# Fitting an antibody to a NifU family protein

How does a binder cover a surface that is both greasy and charged? This site, on a NifU family protein from a Deltaproteobacteria bacterium, mixes valine, leucine, methionine and proline with acidic and basic side chains, mostly on helices. Burying the nonpolar groups is generally rewarding, but burying a charge costs it its water, and something must repay that loss.

Target sequence: MSSSVRDGPDGINAQQASRPDPAQVRAALDRVRPGLLADGGNVELASICPDGTVRLSLQGECSRCPAVEMTVRRVIEPVLRALVPGITAIVIG

Starting antibody Fv: VH: EVQLQESGPGLVKPSQSLSLTCTVTGYPFSVFVDWNWLRQLPGNKLEWMGYINVLGITYYNPSLKRRISITRDTSKNQFFLQLNSVTTEDTATYYCARLNFLHPDSLAYWGQGTSVTVSS VL: DIQMTQTTSSLSASLGDRVTISCRASQDARDMLNWYQQKPDGTVKLLIYYAKKLHSGVPSRFSGSGSGTDYSLTISNLDQDDIATYFCQQIYSDPSTFGGGTKLEIK

Co-folded model of the target and the binder:
Amino acid sequence: MSSSVRDGPDGINAQQASRPDPAQVRAALDRVRPGLLADGGNVELASICPDGTVRLSLQGECSRCPAVEMTVRRVIEPVLRALVPGITAIVIG
Amino acid sequence: EVQLQESGPGLVKPSQSLSLTCTVTGYPFSVFVDWNWLRQLPGNKLEWMGYINVLGITYYNPSLKRRISITRDTSKNQFFLQLNSVTTEDTATYYCARLNFLHPDSLAYWGQGTSVTVSS
Amino acid sequence: DIQMTQTTSSLSASLGDRVTISCRASQDARDMLNWYQQKPDGTVKLLIYYAKKLHSGVPSRFSGSGSGTDYSLTISNLDQDDIATYFCQQIYSDPSTFGGGTKLEIK
Repeated sequence: MSSSVRDGPDGINAQQASRPDPAQVRAALDRVRPGLLADGGNVELASICPDGTVRLSLQGECSRCPAVEMTVRRVIEPVLRALVPGITAIVIG
Repeated sequence: EVQLQESGPGLVKPSQSLSLTCTVTGYPFSVFVDWNWLRQLPGNKLEWMGYINVLGITYYNPSLKRRISITRDTSKNQFFLQLNSVTTEDTATYYCARLNFLHPDSLAYWGQGTSVTVSS
Repeated sequence: DIQMTQTTSSLSASLGDRVTISCRASQDARDMLNWYQQKPDGTVKLLIYYAKKLHSGVPSRFSGSGSGTDYSLTISNLDQDDIATYFCQQIYSDPSTFGGGTKLEIK
């Protein structure tokens, strides 16, 4: 229910502006994707929650093992947070 | 296939700086997380020297932190090691290495190694 | 710093043998331990990560075991290609540190 209001080029209220932009998230993931692919994995954006939580789907040999959290923390999250405003949390699933 | 190759002078005089280049090839995109420098001193003593991450932030072994500098040129897929004020104790084979993105605390890709002698 | 000790500096074995290379940490390394193979030409390859997990492309005749402070690399059915020096590395505590290596020769 909510009428769409456009005000200038962006037309985004403060609540919507605080959420990560899916296009920016996908572009940031593309920065790490070649390395993931080379190592036998991949990553996709699953969803973005209203609170700024970015949910990721990791693919590859160890997609459900304890190492997957380290891949997110050390490989993916630094790139996402540097390139995408509004991220509050990054989770698998 | 990702390949790493170290290059630089094989002989350096004491008190000077040692400068090495790691060149990455066989990779269609210049995206990496951690570029590590390691060295193997006489007696099979492997030592992790430091790394530079995808954002350009560096982490150094405390034993070297006042003498070491790691930098990068992402447009050329190159990373650099500078070790200042070298002594004969710095004679070693130097390696660059990259972690595996799926278990990033392991060094899955190593260069061939380059021998550096510090001598008068 | 965690000191890593490989008390056996060299060993000789025959083709087809099963050998075990030991590595001891000065304190609990929490299974955050890797094994590397360094060929005579200096080429280094990752074999085992997180103490027991086989790196992609490594033959299944390599295996890792152990926990806490005591870790082992086992090589079954030794092949001529296994002539190398083997290093353990702890990655639990910064700075990461390596064992002194165990040189394997085939007689």

HC and LC denote the antibody's heavy and light chains, each numbered sequentially rather than by an antibody convention. Every structure and binding outcome here comes from computation, with nothing measured in the laboratory. Each step is compared with the parent, meaning the best design so far. The first parent has no reliably modelled position on the target.

## Step 1: HC L99A/Y109F

Q: What happens to binding in the HC L99A/Y109F variant?

A: It likely stays put. These CDR-H3 mutations shorten a leucine and remove a tyrosine's hydroxyl. Neither parent nor variant docks convincingly, so there are no contacts to compare. The parent stays.

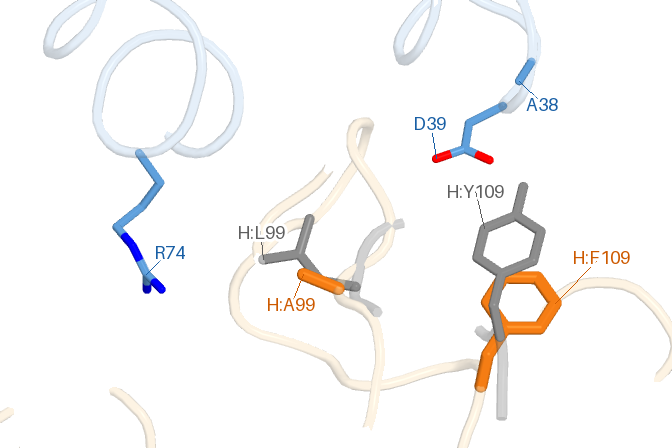
HC L99A/Y109F with target Ala38, Asp39 and Arg74, showing old side chains in gray, new ones in orange and target residues in blue. The close-ups each come from a single predicted structure, whose polar contacts are dashed; the discussion ignores those that don't recur across predictions.

## Step 2: HC Y51P

Q: Does HC Y51P help, hurt, or make no difference?

A: It is predicted to be about neutral. Proline removes an aromatic ring from CDR-H2 and constrains the backbone, but the antibody's placement remains uncertain. We leave the mutation behind.

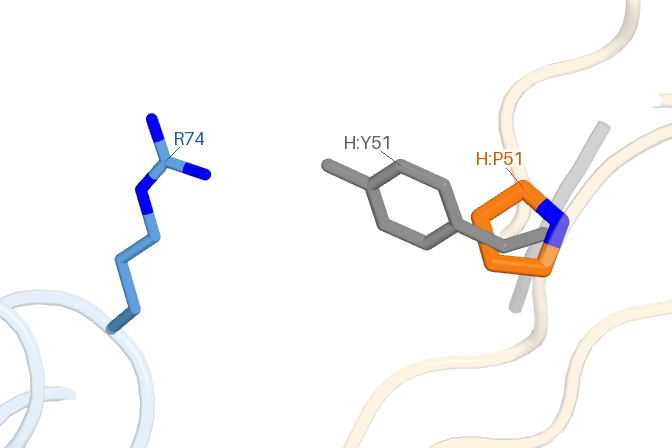
HC Y51P with target Arg74.

## Step 3: HC N100S

Q: How would you characterise the effect of HC N100S on binding?

A: Neutral: modelled binding is essentially unaltered. One small polar residue replaces another in CDR-H3, again without a dependable docking position. The parent keeps HC Asn100.

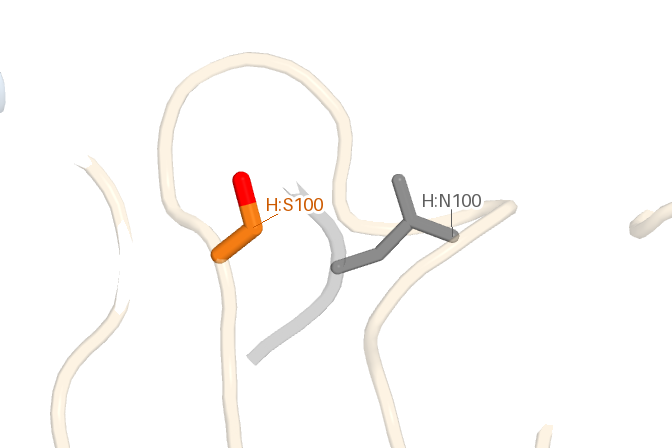
HC N100S, with the old binder laid onto the new pose and no target residue near enough to draw.

## Step 4: HC F29W

Q: If we make HC F29W, do we lose affinity?

A: No, we are predicted to gain it. The antibody now settles into a pose whose contacts can be read, yet HC Trp29, in CDR-H1, makes no consistent contact with the target. The larger ring may support the loop from within, though the contacts cannot show this. The variant becomes the parent.

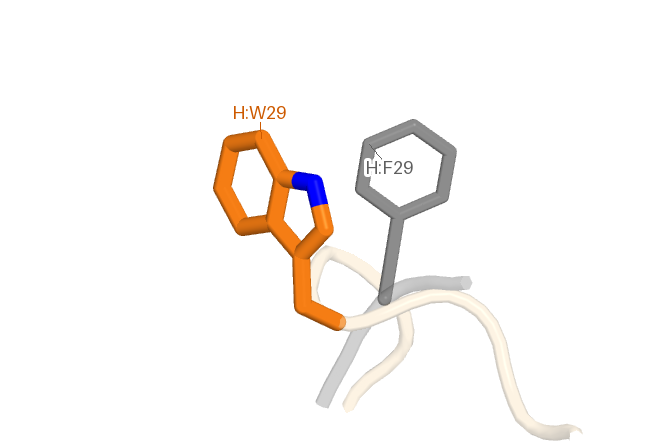
HC F29W, with the old binder laid onto the new pose and no target residue within drawing range.

## Step 5: HC V54F

Q: What happens to binding in the HC V54F variant?

A: It likely goes down. HC Val54, in CDR-H2, only grazes target Arg31, Val32 and Val79. With phenylalanine there, the model can no longer place the antibody reliably. A light contact need not mean spare room, and the ring may be too bulky. We keep valine.

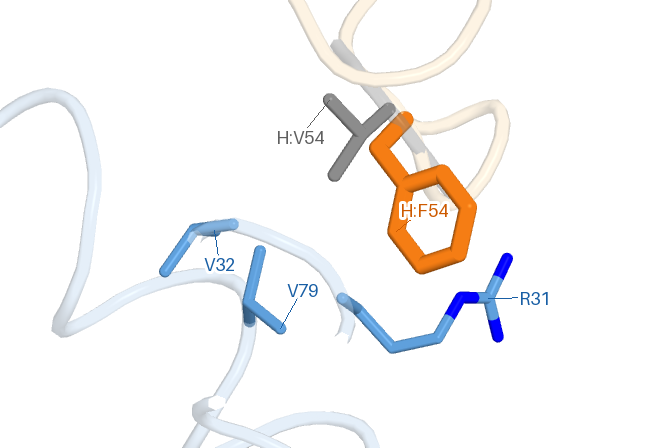
HC V54F, with the variant laid onto the earlier design's pose, beside target Arg31, Val32 and Val79.

## Step 6: HC L55F/L102Y

Q: Is HC L55F/L102Y helpful, harmful or neutral?

A: It is predicted to hurt badly. HC Leu55, in CDR-H2, rests against target Val79 and Leu83. HC Leu102, in CDR-H3, lies against target Asp39, Gly40, Gly41 and Glu61, and forms a backbone hydrogen bond with Thr71. With both leucines made aromatic, the pose becomes uncertain. Crowding is plausible, but we cannot tell which ring is responsible. Both leucines stay.

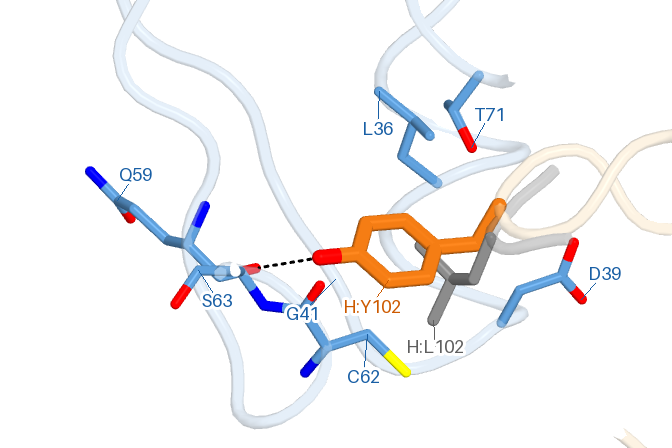
HC L102Y among target residues including Leu36, Asp39, Gly41 and Thr71.

## Step 7: HC D105M

Q: How would you describe the effect of HC D105M?

A: Favourable: computed binding improves. HC Asp105, in CDR-H3, lies against target Arg74 and forms a salt bridge with it, whereas methionine makes no lasting target contact. The contacts alone do not explain the gain. Perhaps the ion pair does not repay the cost of stripping water from the aspartate. HC Met105 is carried forward.

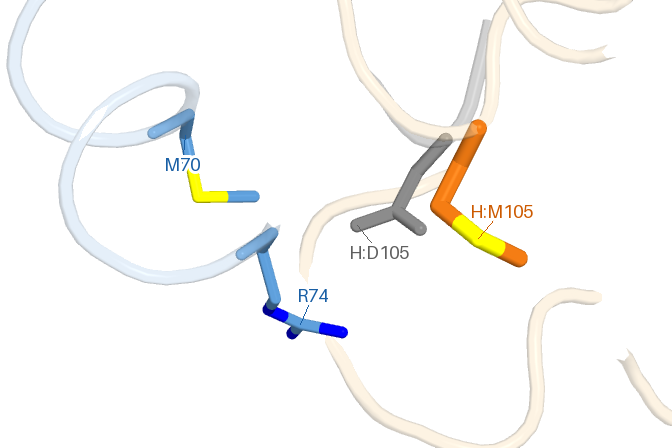
HC D105M with target Met70 and Arg74.

## Step 8: HC V31S/V33K

Q: If we make HC V31S/V33K, does affinity fall?

A: No, it is expected to rise. Both mutations are in CDR-H1. HC Val33 merely brushes target Gly35, while lysine lies against that glycine, hydrogen-bonds to its backbone and forms a salt bridge with target Asp39. A long side chain with a positive tip suits this pairing of exposed backbone and acid.

Neither valine nor serine at HC 31 holds a steady contact, and HC Leu55 gains one with target Arg31. The lysine offers the more visible explanation, but neither mutation is tested alone. Both enter the parent.

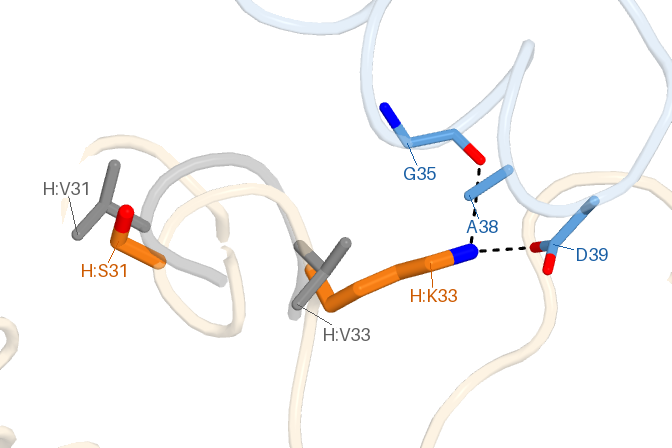
HC V31S/V33K with target Gly35, Ala38 and Asp39.

## Step 9: LC M32L/S96L

Q: What happens to binding in the LC M32L/S96L variant?

A: It likely goes down. LC Met32, in CDR-L1, covers target Pro66 and Met70, while leucine retains only Met70. In CDR-L3, LC Ser96 has no regular contact, and its replacement just reaches target Arg74. Elsewhere, HC Met105 gains contact with Arg74, but HC Phe101 loses target Val32. The lost nonpolar packing may outweigh the additions, though we cannot apportion it between the mutations. Neither is kept.

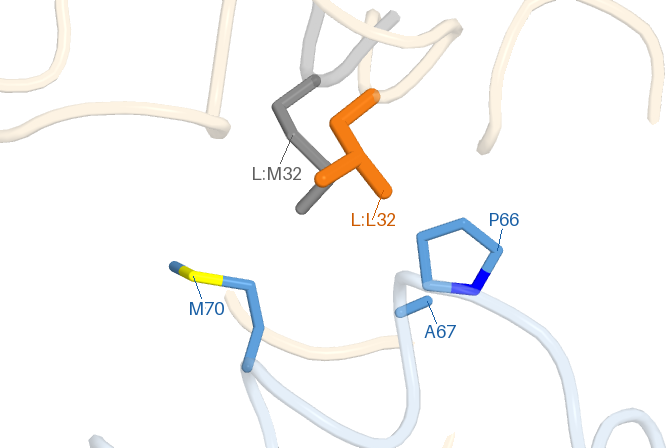
LC M32L with target Pro66, Ala67 and Met70.

## Step 10: HC L55V/H103R

Q: How do you rate HC L55V/H103R: helps, hurts, or neutral?

A: It hurts, according to the prediction. HC Leu55 spans target Arg31, Val79 and Leu83, but the shorter valine reaches only Val79. In CDR-H3, histidine and arginine at HC 103 both just skim target Thr71. Lost reach at HC 55 is the likelier cause, although the pair does not isolate it. The parent is unchanged.

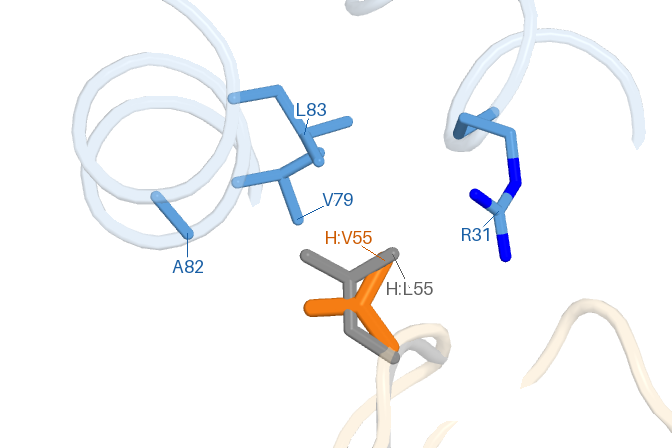
HC L55V with target Arg31, Val79, Ala82 and Leu83.

## Step 11: LC Y92W

Q: How would you characterise the effect of LC Y92W?

A: Unfavourable: modelled binding suffers. LC Tyr92, in CDR-L3, has only a glancing contact with target Arg74. Tryptophan sits against target Met70 and forms backbone hydrogen bonds with Arg73 and Arg74. Across the interface, however, HC Phe101 loses target Val32. The bigger ring may nudge the whole antibody, so that a local gain costs contact elsewhere. Tyrosine stays.

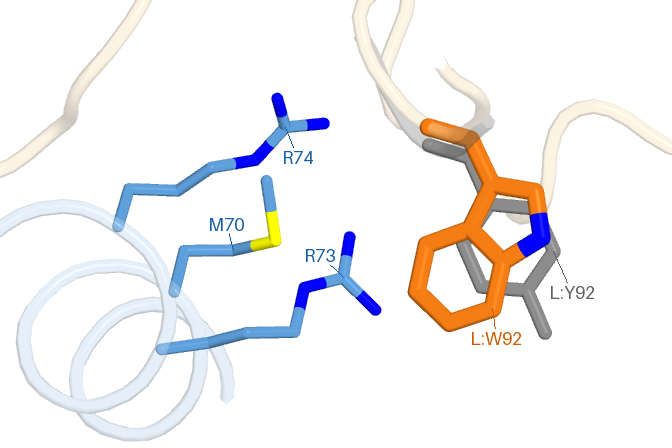
LC Y92W with target Met70, Arg73 and Arg74.

## Step 12: HC P104R

Q: If we make HC P104R, do we lose affinity?

A: Yes, predicted affinity falls. HC Pro104, in CDR-H3, nestles against target Met70, Thr71, Arg74 and Val75. Arginine makes only faint contact with Ala67 and Met70. HC Leu55 also loses target Arg31, and HC Phe101 loses Val32. In this setting, arginine seems to give up the compact ring's packing without finding an acidic partner in return. The parent keeps proline.

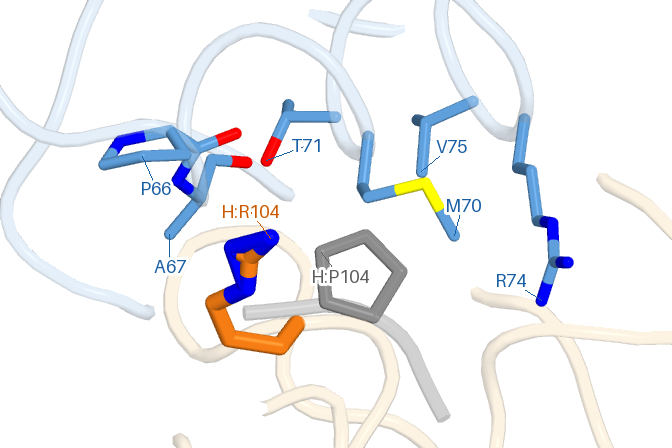
HC P104R with target residues including Ala67, Met70, Thr71, Arg74 and Val75.

## Step 13: HC D34H/H103R/P104R

Q: What happens to binding in the HC D34H/H103R/P104R variant?

A: It likely goes up, and the antibody shifts on the target. In CDR-H1, HC Asp34 scarcely meets target Arg74, whereas histidine lies against both Arg74 and Val75. HC 103 trades a slight contact with target Thr71 for packing against Glu61 and Cys62, with a salt bridge to Glu61. HC 104 leaves the proline's helical patch and rests against target Asp39.

With the shift, HC Phe32 exchanges target Pro34 for Val32, Val75 and Val79. HC Leu55 loses target Leu83, and HC Arg98 loses its salt bridge with Asp39.

Both arginines appear in earlier variants that fare worse. Here they reach acidic residues, while histidine covers some of the surface that proline vacates. This suggests the mutations work together, and none can take the credit alone. All three enter the parent.

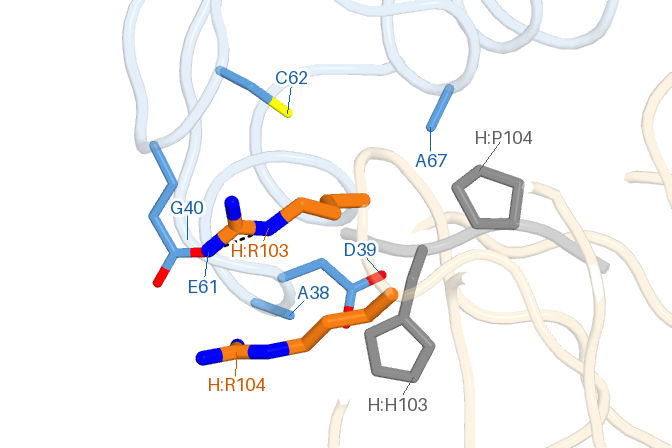
HC H103R/P104R, with the old binder laid onto the new pose, near target Asp39, Glu61 and Cys62.

## Step 14: LC Y92R

Q: Does LC Y92R help, hurt, or change nothing?

A: It is expected to hurt. In the current pose, LC Tyr92 covers target Pro66 and Met70 and forms a backbone hydrogen bond with Arg74. Arginine retains only a trace of the Met70 contact. A flat ring probably suits this nonpolar patch better than a flexible cation near target Arg74, though step 11 suggests that ring size matters too. We keep tyrosine.

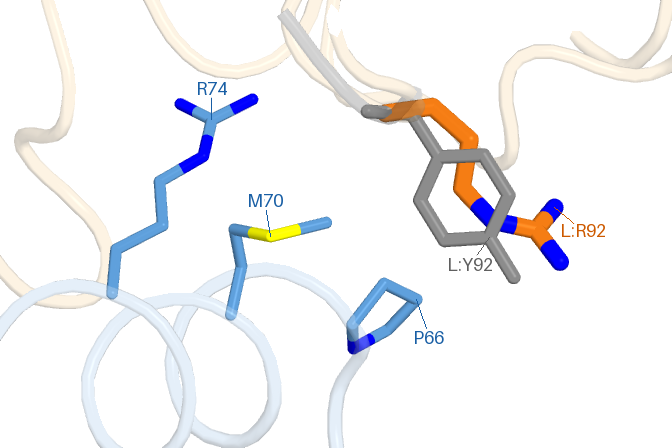
LC Y92R with target Pro66, Met70 and Arg74.

## Step 15: HC H34Q/R103K and LC M32L

Q: What is the effect of combining HC H34Q/R103K with LC M32L?

A: Strongly unfavourable: computed binding suffers greatly. At HC 34, glutamine hydrogen-bonds to the backbone of target Arg74 but loses histidine's packing against Arg74 and Val75. At HC 103, lysine keeps the charge, yet only grazes target Glu61 and Ala67, without the salt bridge or the Cys62 contact.

LC Leu32 preserves methionine's contacts with target Pro66, Ala67 and Met70, and LC Tyr92 gains a backbone hydrogen bond with Arg73. Suspicion therefore falls on the HC mutations, without singling out either. None of the three is kept.

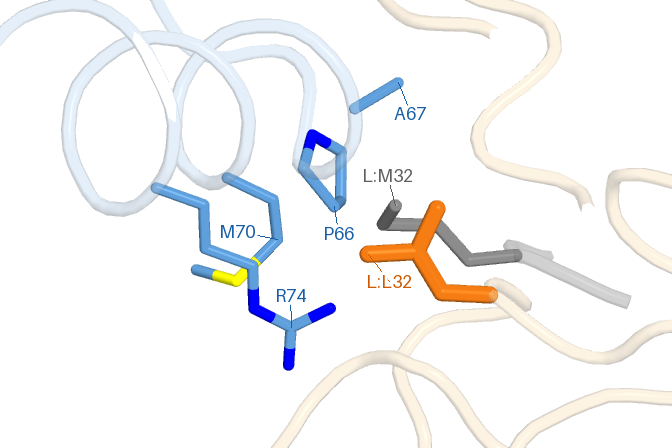
LC M32L with target Pro66, Ala67, Met70 and Arg74.

## What this target wants from a binder

The best design overall comes from step 13 and carries HC F29W/V31S/V33K/D34H/H103R/P104R/D105M, with the LC unchanged. It is predicted to bind far better than the starting antibody, with a confidently modelled interface.

Final sequence: VH: EVQLQESGPGLVKPSQSLSLTCTVTGYPWSSFKHWNWLRQLPGNKLEWMGYINVLGITYYNPSLKRRISITRDTSKNQFFLQLNSVTTEDTATYYCARLNFLRRMSLAYWGQGTSVTVSS VL: DIQMTQTTSSLSASLGDRVTISCRASQDARDMLNWYQQKPDGTVKLLIYYAKKLHSGVPSRFSGSGSGTDYSLTISNLDQDDIATYFCQQIYSDPSTFGGGTKLEIK

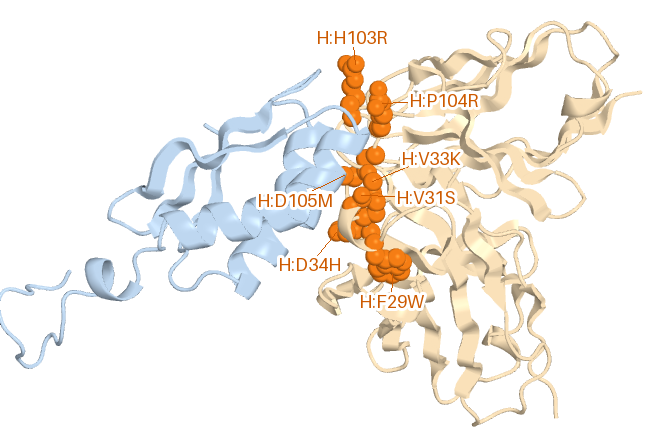
The final complex, with the target in pale blue, the binder in pale orange and side chains that differ from the start as orange spheres.

The predictions favour fitted, largely nonpolar side chains along the helices. HC Phe32, Leu55, Ile57 and Phe101 together cover target Val32, Leu36, Val75, Pro78 and Val79. HC Leu102 lies by target Leu36, Gly41 and Thr71, while LC Met32 and Tyr92 cover Pro66 and Met70. HC Trp29 seems to help indirectly.

At the acidic residues, the models favour long positive side chains that can reach their partners: HC Lys33 and Arg104 at target Asp39, and HC Arg103 at Glu61. Around target Arg74, they favour packing from HC His34 and Met105, backbone hydrogen bonds with LC Ile91 and Tyr92, and a salt bridge from LC Asp94.

They argue against a ring at HC 54, paired aromatics at HC 55 and 102, aspartate at HC 105, and tryptophan or arginine at LC 92. Shortening HC Leu55 or replacing HC His34 or Arg103 also looks risky, though that evidence comes from combined mutations. Above all, they disfavour giving up close packing for a charge that finds no partner.